A glutamate flanked by two aspartates marks the site on this target, a bacterial DUF4352 domain-containing protein. It begins an acidic loop, beside a patch rich in proline and glycine.

Target sequence: MKLTSAMLADAAQVTAGKLYVLGGAFDTITARSFPVVYRSLAVVLVAEVGPSDRNRDLSLRIALFDEDGGDMGVESLGNLRVGAPASIPAGAATVVPLVGAFGNVRFPGPGGYVFVVEHEGGELARIPFRLRLAP

Starting nanobody (VHH): QLQLVESGGGLVQAGGSLRLSCTASGSTYRMGWFRQGPGKEREFVAYISRSGIYTYYADSVKGRFTISRDNAKNTLYLQMNSLKSEDTAVYYCAARGPGYNAPLVWGKGTRVTVSS

Predicted starting complex, target first:
């Protein structure tokens, strides 16, 4: 399993197999003051699931760290399973959109942060971003 | 339970210097200084990573204030130079508590008064 896309968004959802994204693809959040509570934040992923990963439980972990590796205590755990119906050509991959939604994330101060996406103890993606104090 | 105790506040003339300390009851990750002036909301002053490598300052204090830490003593410092009357405030130490998405743990504050 691999990721073909990974980004931040204000909100996202998957409905009828389609991904809907609001306020996506940013890398900087400007806050008027700290500490700040960011009410709605989403990690948007597009996974490609190949033949060797079909009919298996595929676990994902999305976790937030600060820029020197400090654990922010914010995580989302997910599982997905992709079948192998006879209608799928041999060797084909399946595209699976995924959303990790995070409500009321507390940012204690400005600086660098990163969402890390892990699968089976391995890193699939890093999504770095910054918090800035408004001028 | 993490506890933070500030010290080093006092009365100082404009242009003077003061050093604040904050002792934590245990090891902490990122720590910061905040302040609340008379009739104002609490505002960010400075923030430091656990390693001490990454530091951040409000624009109003850049070049005048220096944040540092001594992890062996679980102590955070704020060196305040070239003090202005606008720096008059109660200064608070803060650190992130343990647990999921934990709020900041705050000290009781130490008062700094800058006379003109």
């Amino acid at each position: 399993m691999k990721l073909t896309s990974a980004m931040l968004a204000d909100a996202a959802q998957v409905t009828a197999g389609k991904l809907y994204v609001l306020g996506g693809a940013f890398d900087t959040i400007t806050a008027r003051s700290f500490p700040v509570v960011y009410r709605s934040l989403a990690v948007v992923l597009v996974a490609e699931v190949g033949p060797s990963d079909r009919n298996r439980d595929l676990s994902l972990r999305i976790a937030l760290f600060d820029e020197d590796g400090g654990d922010m205590g914010v995580e989302s755990l997910g599982n997905l399973r992709v079948g192998a119906p006879a209608s799928i050509p041999a060797g084909a991959a399946t595209v699976v959109p995924l959303v990790g939604a995070f409500g009321n994330v507390r940012f204690p101060g400005p600086g660098g942060y990163v969402f890390v996406v892990e699968h089976e103890g391995g890193e699939l993606a890093r999504i770095p971003f910054r918090l800035r104090l408004a001028p | 339970q993490l506890q933070l105790v500030e010290s080093g506040g006092g009365l100082v003339q404009a242009g003077g210097s003061l050093r604040l300390s904050c002792t934590a009851s245990g090891s902490t990750y990122r720590m910061g200084w905040f302040r609340q002036g008379p009739g104002k909301e609490r505002e960010f002053v400075a923030y430091i990573s656990r390693s001490g490598i990454y530091t951040y300052y409000a624009d109003s204090v850049k070049g005048r204030f220096t944040i540092s830490r001594d992890n062996a003593k679980n102590t955070l410092y704020l060196q305040m130079n070239s003090l202005k009357s606008e720096d008059t405030a109660v200064y608070y130490c803060a650190a992130r508590g343990p647990g999921y998405n934990a709020p900041l743990v705050w000290g009781k504050g130490t008062r700094v008064t800058v006379s003109s």

Every structure and effect described here was computed, not measured. Numbering is sequential along each chain and follows no antibody scheme.

In the starting model, the binder's Arg30, Ser49, Ser51, Tyr54 and Tyr56 met the target's acidic run of Asp66, Glu67 and Asp68. Framework aromatics covered the proline patch, and the third binding loop, CDR3, lay along target Asp71 through Val74. Each mutant was compared with the incumbent, the best design up to that point.

## Mutant 1: Tyr47 to Arg

Checked in silico, Tyr47 to Arg looked like a large downgrade. The binder's ring had rested on target Pro108, Gly109 and Pro110, and the mutant could not be placed with confidence. A flexible, charged side chain probably made a poor replacement for a flat face against prolines.

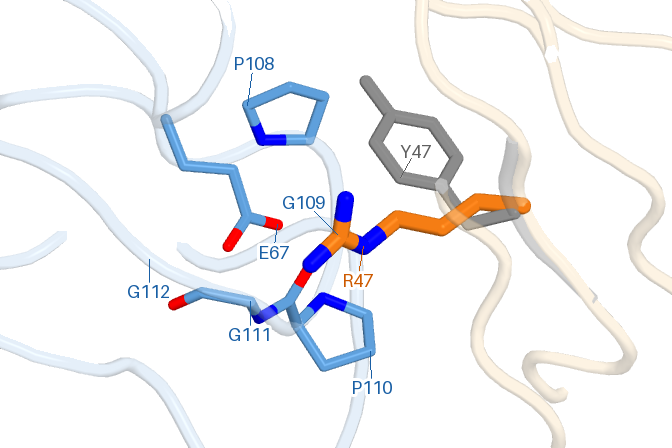
Tyr47 to Arg, overlaid on the earlier pose, with the old side chain gray, the new one orange and target residues, including Pro108 to Gly112, blue. These views use one predicted model apiece and draw its polar contacts as dashes; the text follows the consensus of the predictions, so the two can differ.

## Mutant 2: Ser49 to Gly, Tyr100 to Asn

Ser49 to Gly with Tyr100 to Asn made predicted binding much better. In the binder's CDR2, Gly49 gave up a hydrogen bond to target Asp68. In CDR3, Asn100 stayed against target Gly73 but left Val74, while binder Asn101 gained a backbone hydrogen bond with target Met72. Smaller residues may have let the loops settle, though neither substitution was tested alone. This mutant became the incumbent.

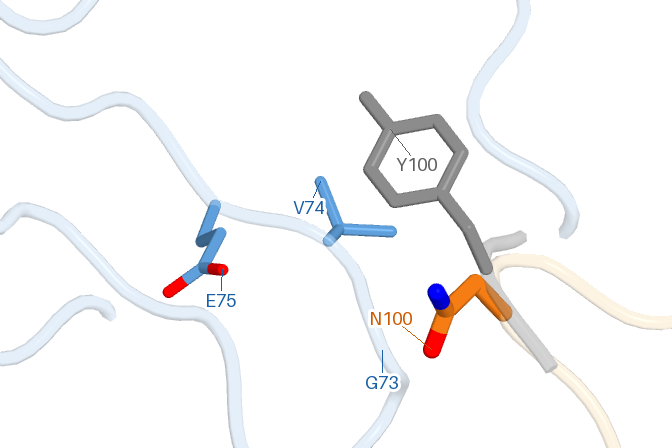
Tyr100 to Asn beside target Gly73, Val74 and Glu75.

## Mutant 3: Asn101 to Ser

When Asn101 to Ser was introduced, modelled binding declined sharply. The binder's asparagine had hydrogen-bonded with target Met72, Asn104 and Arg106, whereas serine only grazed Gly73. Binder Ser51 and Tyr54 also lost hold of target Asp68. In this version of the loop, serine apparently could not replace the amide's network.

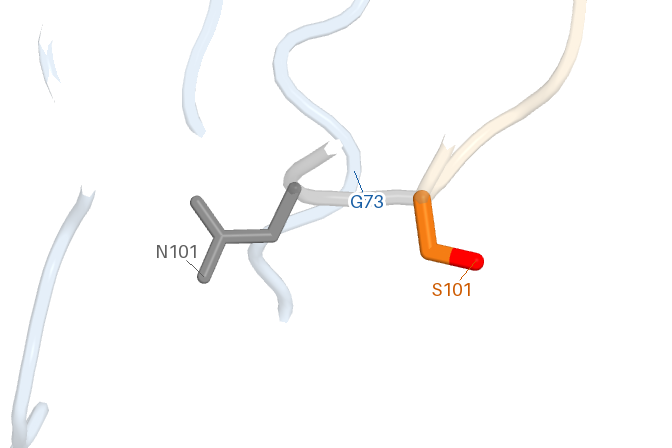
Asn101 to Ser near target Gly73, with the old binder overlaid on the new pose.

## Mutant 4: Tyr54 to His

As a result of Tyr54 to His, predicted affinity fell steeply. This CDR2 tyrosine had lain against target Glu67 and Asp68. Histidine's smaller, more polar ring may have covered them less well, but no reliable pose emerged to show it.

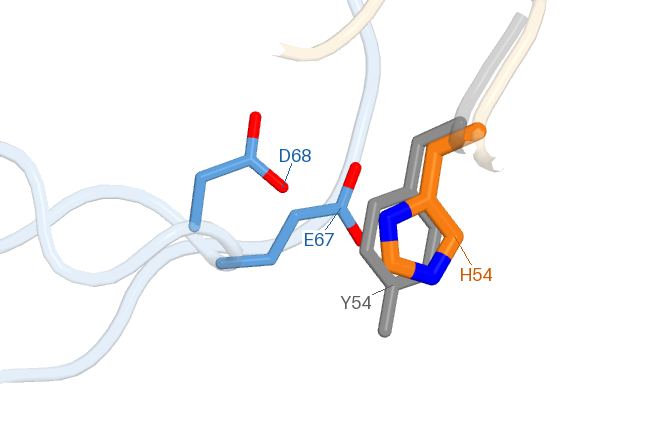
Tyr54 to His beside target Glu67 and Asp68.

## Mutant 5: Arg96 to Ala, Asn101 to Ser, Pro103 to Ala

Arg96 to Ala, Asn101 to Ser and Pro103 to Ala, all in CDR3, strengthened predicted binding. Ala96 lost the arginine's hydrogen bonds to the target backbone at Asp71 and Met72, and Ala103 only brushed target Arg106. Ser101, however, now hydrogen-bonded to target Asp66, sat against Gly70 and paired backbones with Asp71. Binder Ala102 settled on target Met72.

The serine that had been costly alone thus found new partners. Removing a long arginine and a rigid proline plausibly allowed the loop to shift. All three substitutions were carried forward.

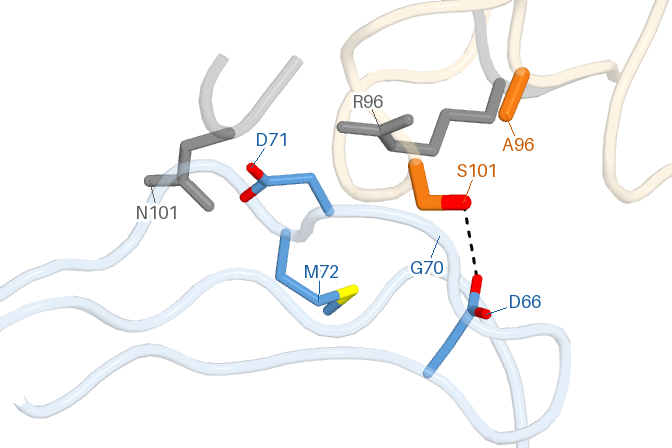
Asn101 to Ser and Arg96 to Ala near target Asp66, Gly70, Asp71 and Met72, with the old binder overlaid on the new pose.

## Mutant 6: Gly49 to Ser, Gly99 to Ser, Ser101 to Asp

In silico, Gly49 to Ser, Gly99 to Ser and Ser101 to Asp amounted to a major downgrade. Binder Ser49 recovered its hydrogen bond to target Asp68, and Ser99 found no lasting partner. Asp101 lost the serine's bonds and put a negative charge near target Asp66. Repulsion was a likely cause, although it was not isolated.

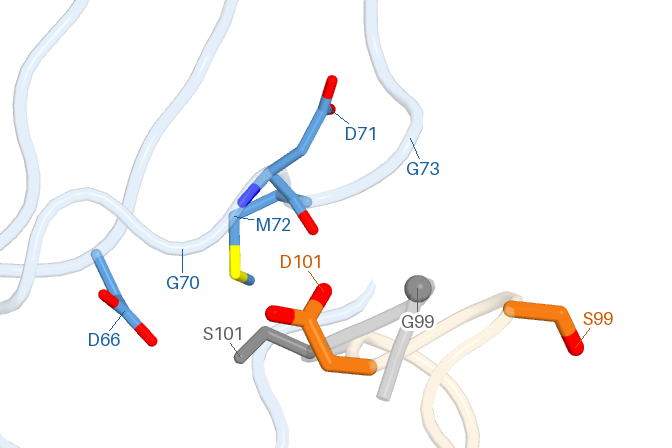
Ser101 to Asp and Gly99 to Ser near target Asp66 and Gly70 through Gly73.

## Mutant 7: Tyr29 to Gly, Arg30 to Tyr

With Tyr29 to Gly and Arg30 to Tyr in CDR1, the nanobody was predicted to bind far worse. Its Tyr29 had hydrogen-bonded to the target backbone at Asp68 and Gly70, and its Arg30 had formed salt bridges with Glu67 and Asp68. The mutant had no dependable pose, perhaps because it lacked that positive charge facing the acidic loop.

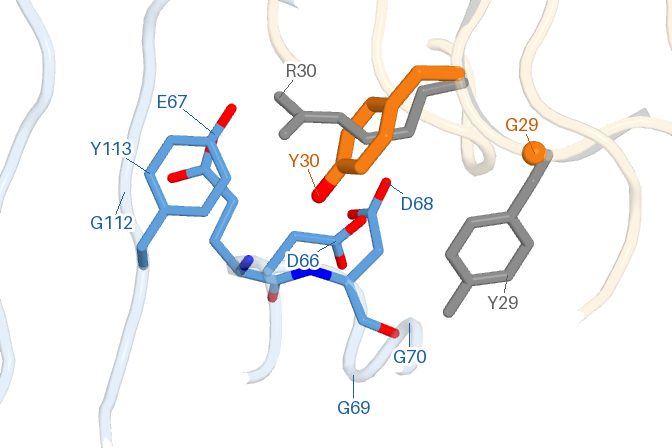
Arg30 to Tyr and Tyr29 to Gly, overlaid on the earlier pose, near target Asp66 through Gly70 and Tyr113.

## Mutant 8: Arg50 to Tyr, Ser101 to Asn, Leu104 to Trp

When Arg50 to Tyr, Ser101 to Asn and Leu104 to Trp were introduced, computed binding dropped greatly. Binder position 50 kept its backbone bond to target Asp68, and Trp104 reached target Pro35 and bonded to the Pro108 backbone. Asn101, though, traded the serine's bonds for a glancing contact with target Arg106. That loss may have outweighed the tryptophan's additions.

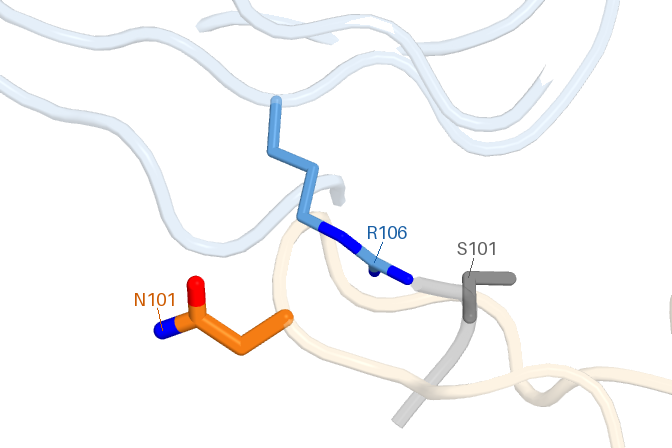
Ser101 to Asn near target Arg106, with the old binder overlaid on the new pose.

## Mutant 9: Tyr29 to Leu

Following Tyr29 to Leu, predicted affinity increased. The binder's tyrosine had bonded to the target backbone at Asp68 and Gly70, yet leucine made no persistent contact, so local contacts did not explain the gain. The benefit may have been indirect: binder Leu104 now also touched target Pro35, and Arg30 engaged target Asp66 and Tyr113. Leu29 joined the incumbent.

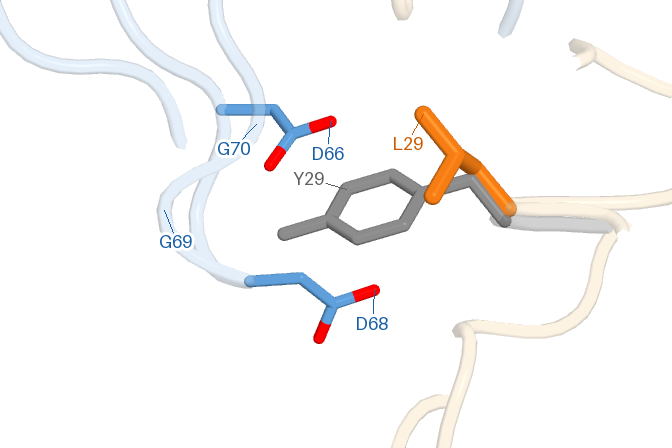
Tyr29 to Leu beside target Asp66, Asp68, Gly69 and Gly70.

## Mutant 10: Arg30 to Gly

Arg30 to Gly greatly weakened modelled binding. The binder lost a salt bridge to target Asp66, a hydrogen bond to Tyr113 and packing against both. Renewed bonds from binder Ser51 to target Asp68 did not compensate. This single substitution gave the clearest evidence that the arginine served as an anchor.

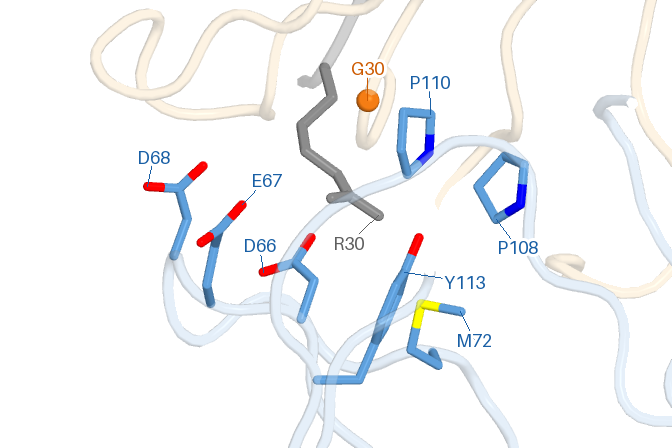
Arg30 to Gly among target residues including Asp66, Glu67, Asp68 and Tyr113.

## Mutant 11: Arg30 to Lys, Ser101 to Thr

Checked computationally, Arg30 to Lys with Ser101 to Thr looked like a downgrade. Binder Lys30 formed salt bridges with target Glu67 and Asp68, leaving Asp66 and Tyr113. Thr101 held on to target Gly70 and Asp71 but also lost Asp66. Both substitutions were conservative, which suggested that the choice of acidic partner mattered as well as charge.

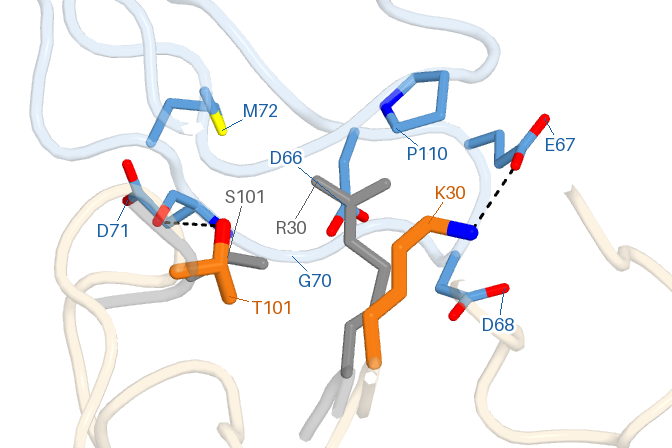
Arg30 to Lys and Ser101 to Thr near target Asp66, Glu67, Asp68, Gly70 and Asp71.

## Mutant 12: Tyr54 to Phe, Leu104 to Trp

Tyr54 to Phe and Leu104 to Trp made expected binding much worse. Binder Phe54 still lay on target Glu67, and Trp104 added a hydrogen bond to the target's Pro108 backbone. However, binder Phe44 lost target Phe34, and binder Tyr47 lost Pro108. The bulky indole may have disturbed framework packing, though the missing hydroxyl at position 54 could also have mattered.

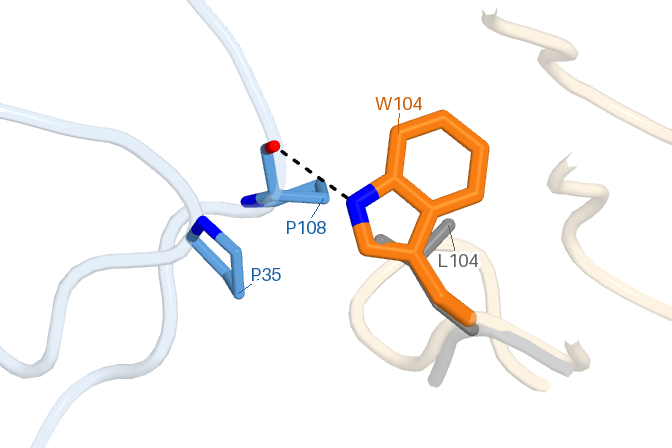
Leu104 to Trp beside target Pro35 and Pro108.

## Mutant 13: Tyr47 to Thr, Ala102 to Val

Once Tyr47 to Thr and Ala102 to Val were introduced, predicted binding declined. Binder Thr47 reached only Pro110 of the target stretch that tyrosine had covered. Val102 kept target Met72 and added Arg106, but binder Ser101 lost its bond to target Asp66. Reduced proline coverage, a nudged CDR3 or both could have been responsible.

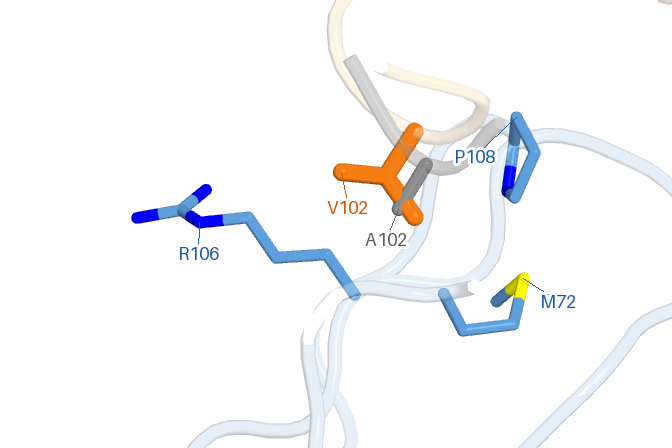
Ala102 to Val beside target Met72, Arg106 and Pro108.

## Mutant 14: Arg30 to Tyr, Asn100 to Tyr

As a result of Arg30 to Tyr and Asn100 to Tyr, computed affinity decreased sharply. No trustworthy pose was found. Binder Asn100 had only skimmed target Asp71 through Gly73, so losing the arginine's grip on target Asp66 and Tyr113 was the likelier cause.

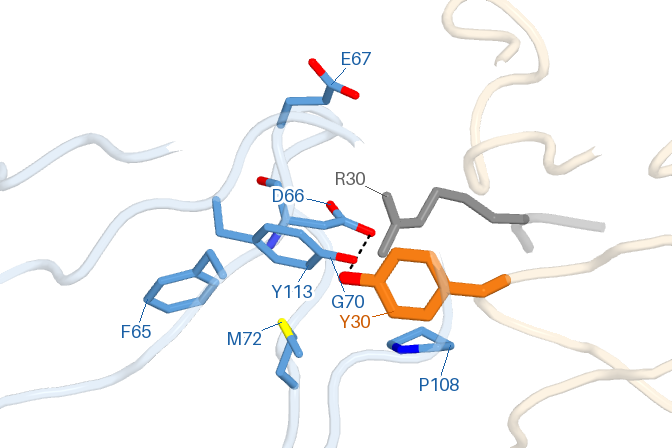
Arg30 to Tyr among target residues including Asp66, Glu67 and Tyr113.

## Mutant 15: Tyr54 to Arg, Asn100 to Phe, Ala102 to Gly

Tyr54 to Arg, Asn100 to Phe and Ala102 to Gly severely weakened predicted binding. They removed the binder's ring on target Glu67 and its methyl group on Met72, and enlarged a residue at the interface's edge. The pose was too uncertain to separate these effects, but extra positive charge near the acidic loop was evidently not enough.

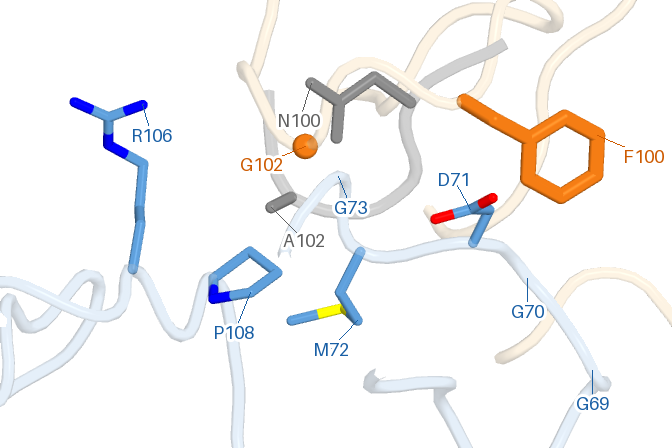
Asn100 to Phe and Ala102 to Gly, overlaid on the earlier pose, near target Gly69 through Gly73, Arg106 and Pro108.

## Mutant 16: Asn100 to Phe, Ser101 to Asn

In silico, Asn100 to Phe with Ser101 to Asn appeared to be a large downgrade. Binder Phe100 found no stable contact, Asn101 gave up the bonds to target Asp66 and Asp71, and Ala102 left target Met72. As in mutant 8, asparagine seemed ill suited to the remodelled CDR3.

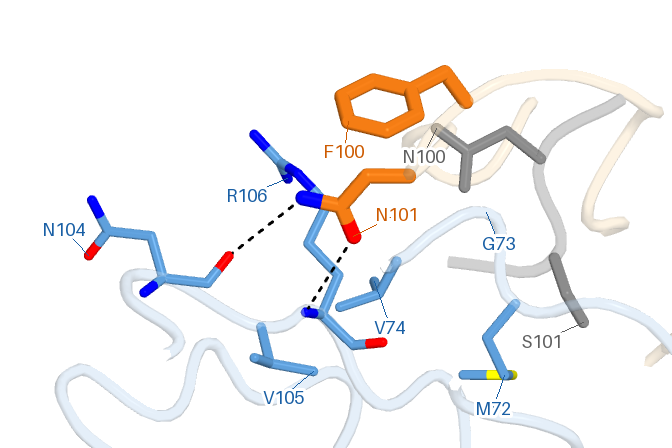
Ser101 to Asn and Asn100 to Phe near target Met72 through Val74 and Asn104 through Arg106, with the old binder overlaid on the new pose.

## The resulting design

The best design overall was mutant 9, with a confidently modelled interface and far better predicted binding than the start. It carried Tyr29 to Leu, Ser49 to Gly, Arg96 to Ala, Tyr100 to Asn, Asn101 to Ser and Pro103 to Ala.

Final sequence: QLQLVESGGGLVQAGGSLRLSCTASGSTLRMGWFRQGPGKEREFVAYIGRSGIYTYYADSVKGRFTISRDNAKNTLYLQMNSLKSEDTAVYYCAAAGPGNSAALVWGKGTRVTVSS

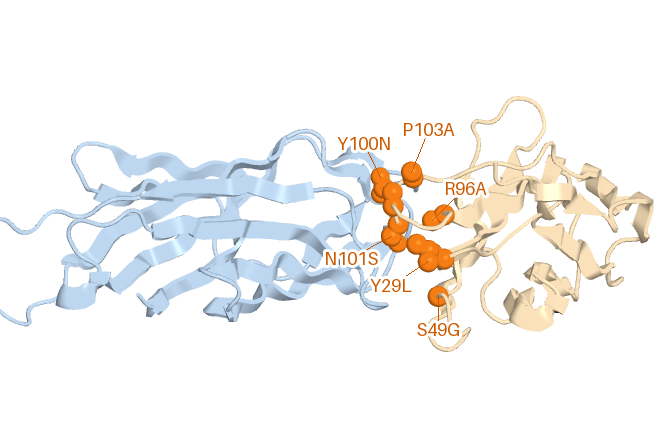
The whole final complex, with the target pale blue, the binder pale orange and side chains that differ from the start as orange spheres.

## What this target wants

At the acidic loop, the predictions favored specific partners for target Asp66. One was binder Arg30, which also reached target Tyr113. The other was the small, neutral Ser101, favored only in a CDR3 that also carried Ala96 and Ala103. Binder Tyr54 and Tyr56 met target Glu67, and Ala102 rested on target Met72.

On the proline patch, they favored an aromatic ring at binder position 47 and a moderately sized leucine at 104. Binder Phe34, Phe44 and Trp106 completed that surface, although, like Tyr56, they were never varied.

The predictions argued against replacing binder Arg30, Tyr47 or Tyr54. On the less direct evidence of combined substitutions, they also disfavored aromatics at 100, tryptophan at 104, and aspartate, asparagine or threonine at 101 in the remodelled loop.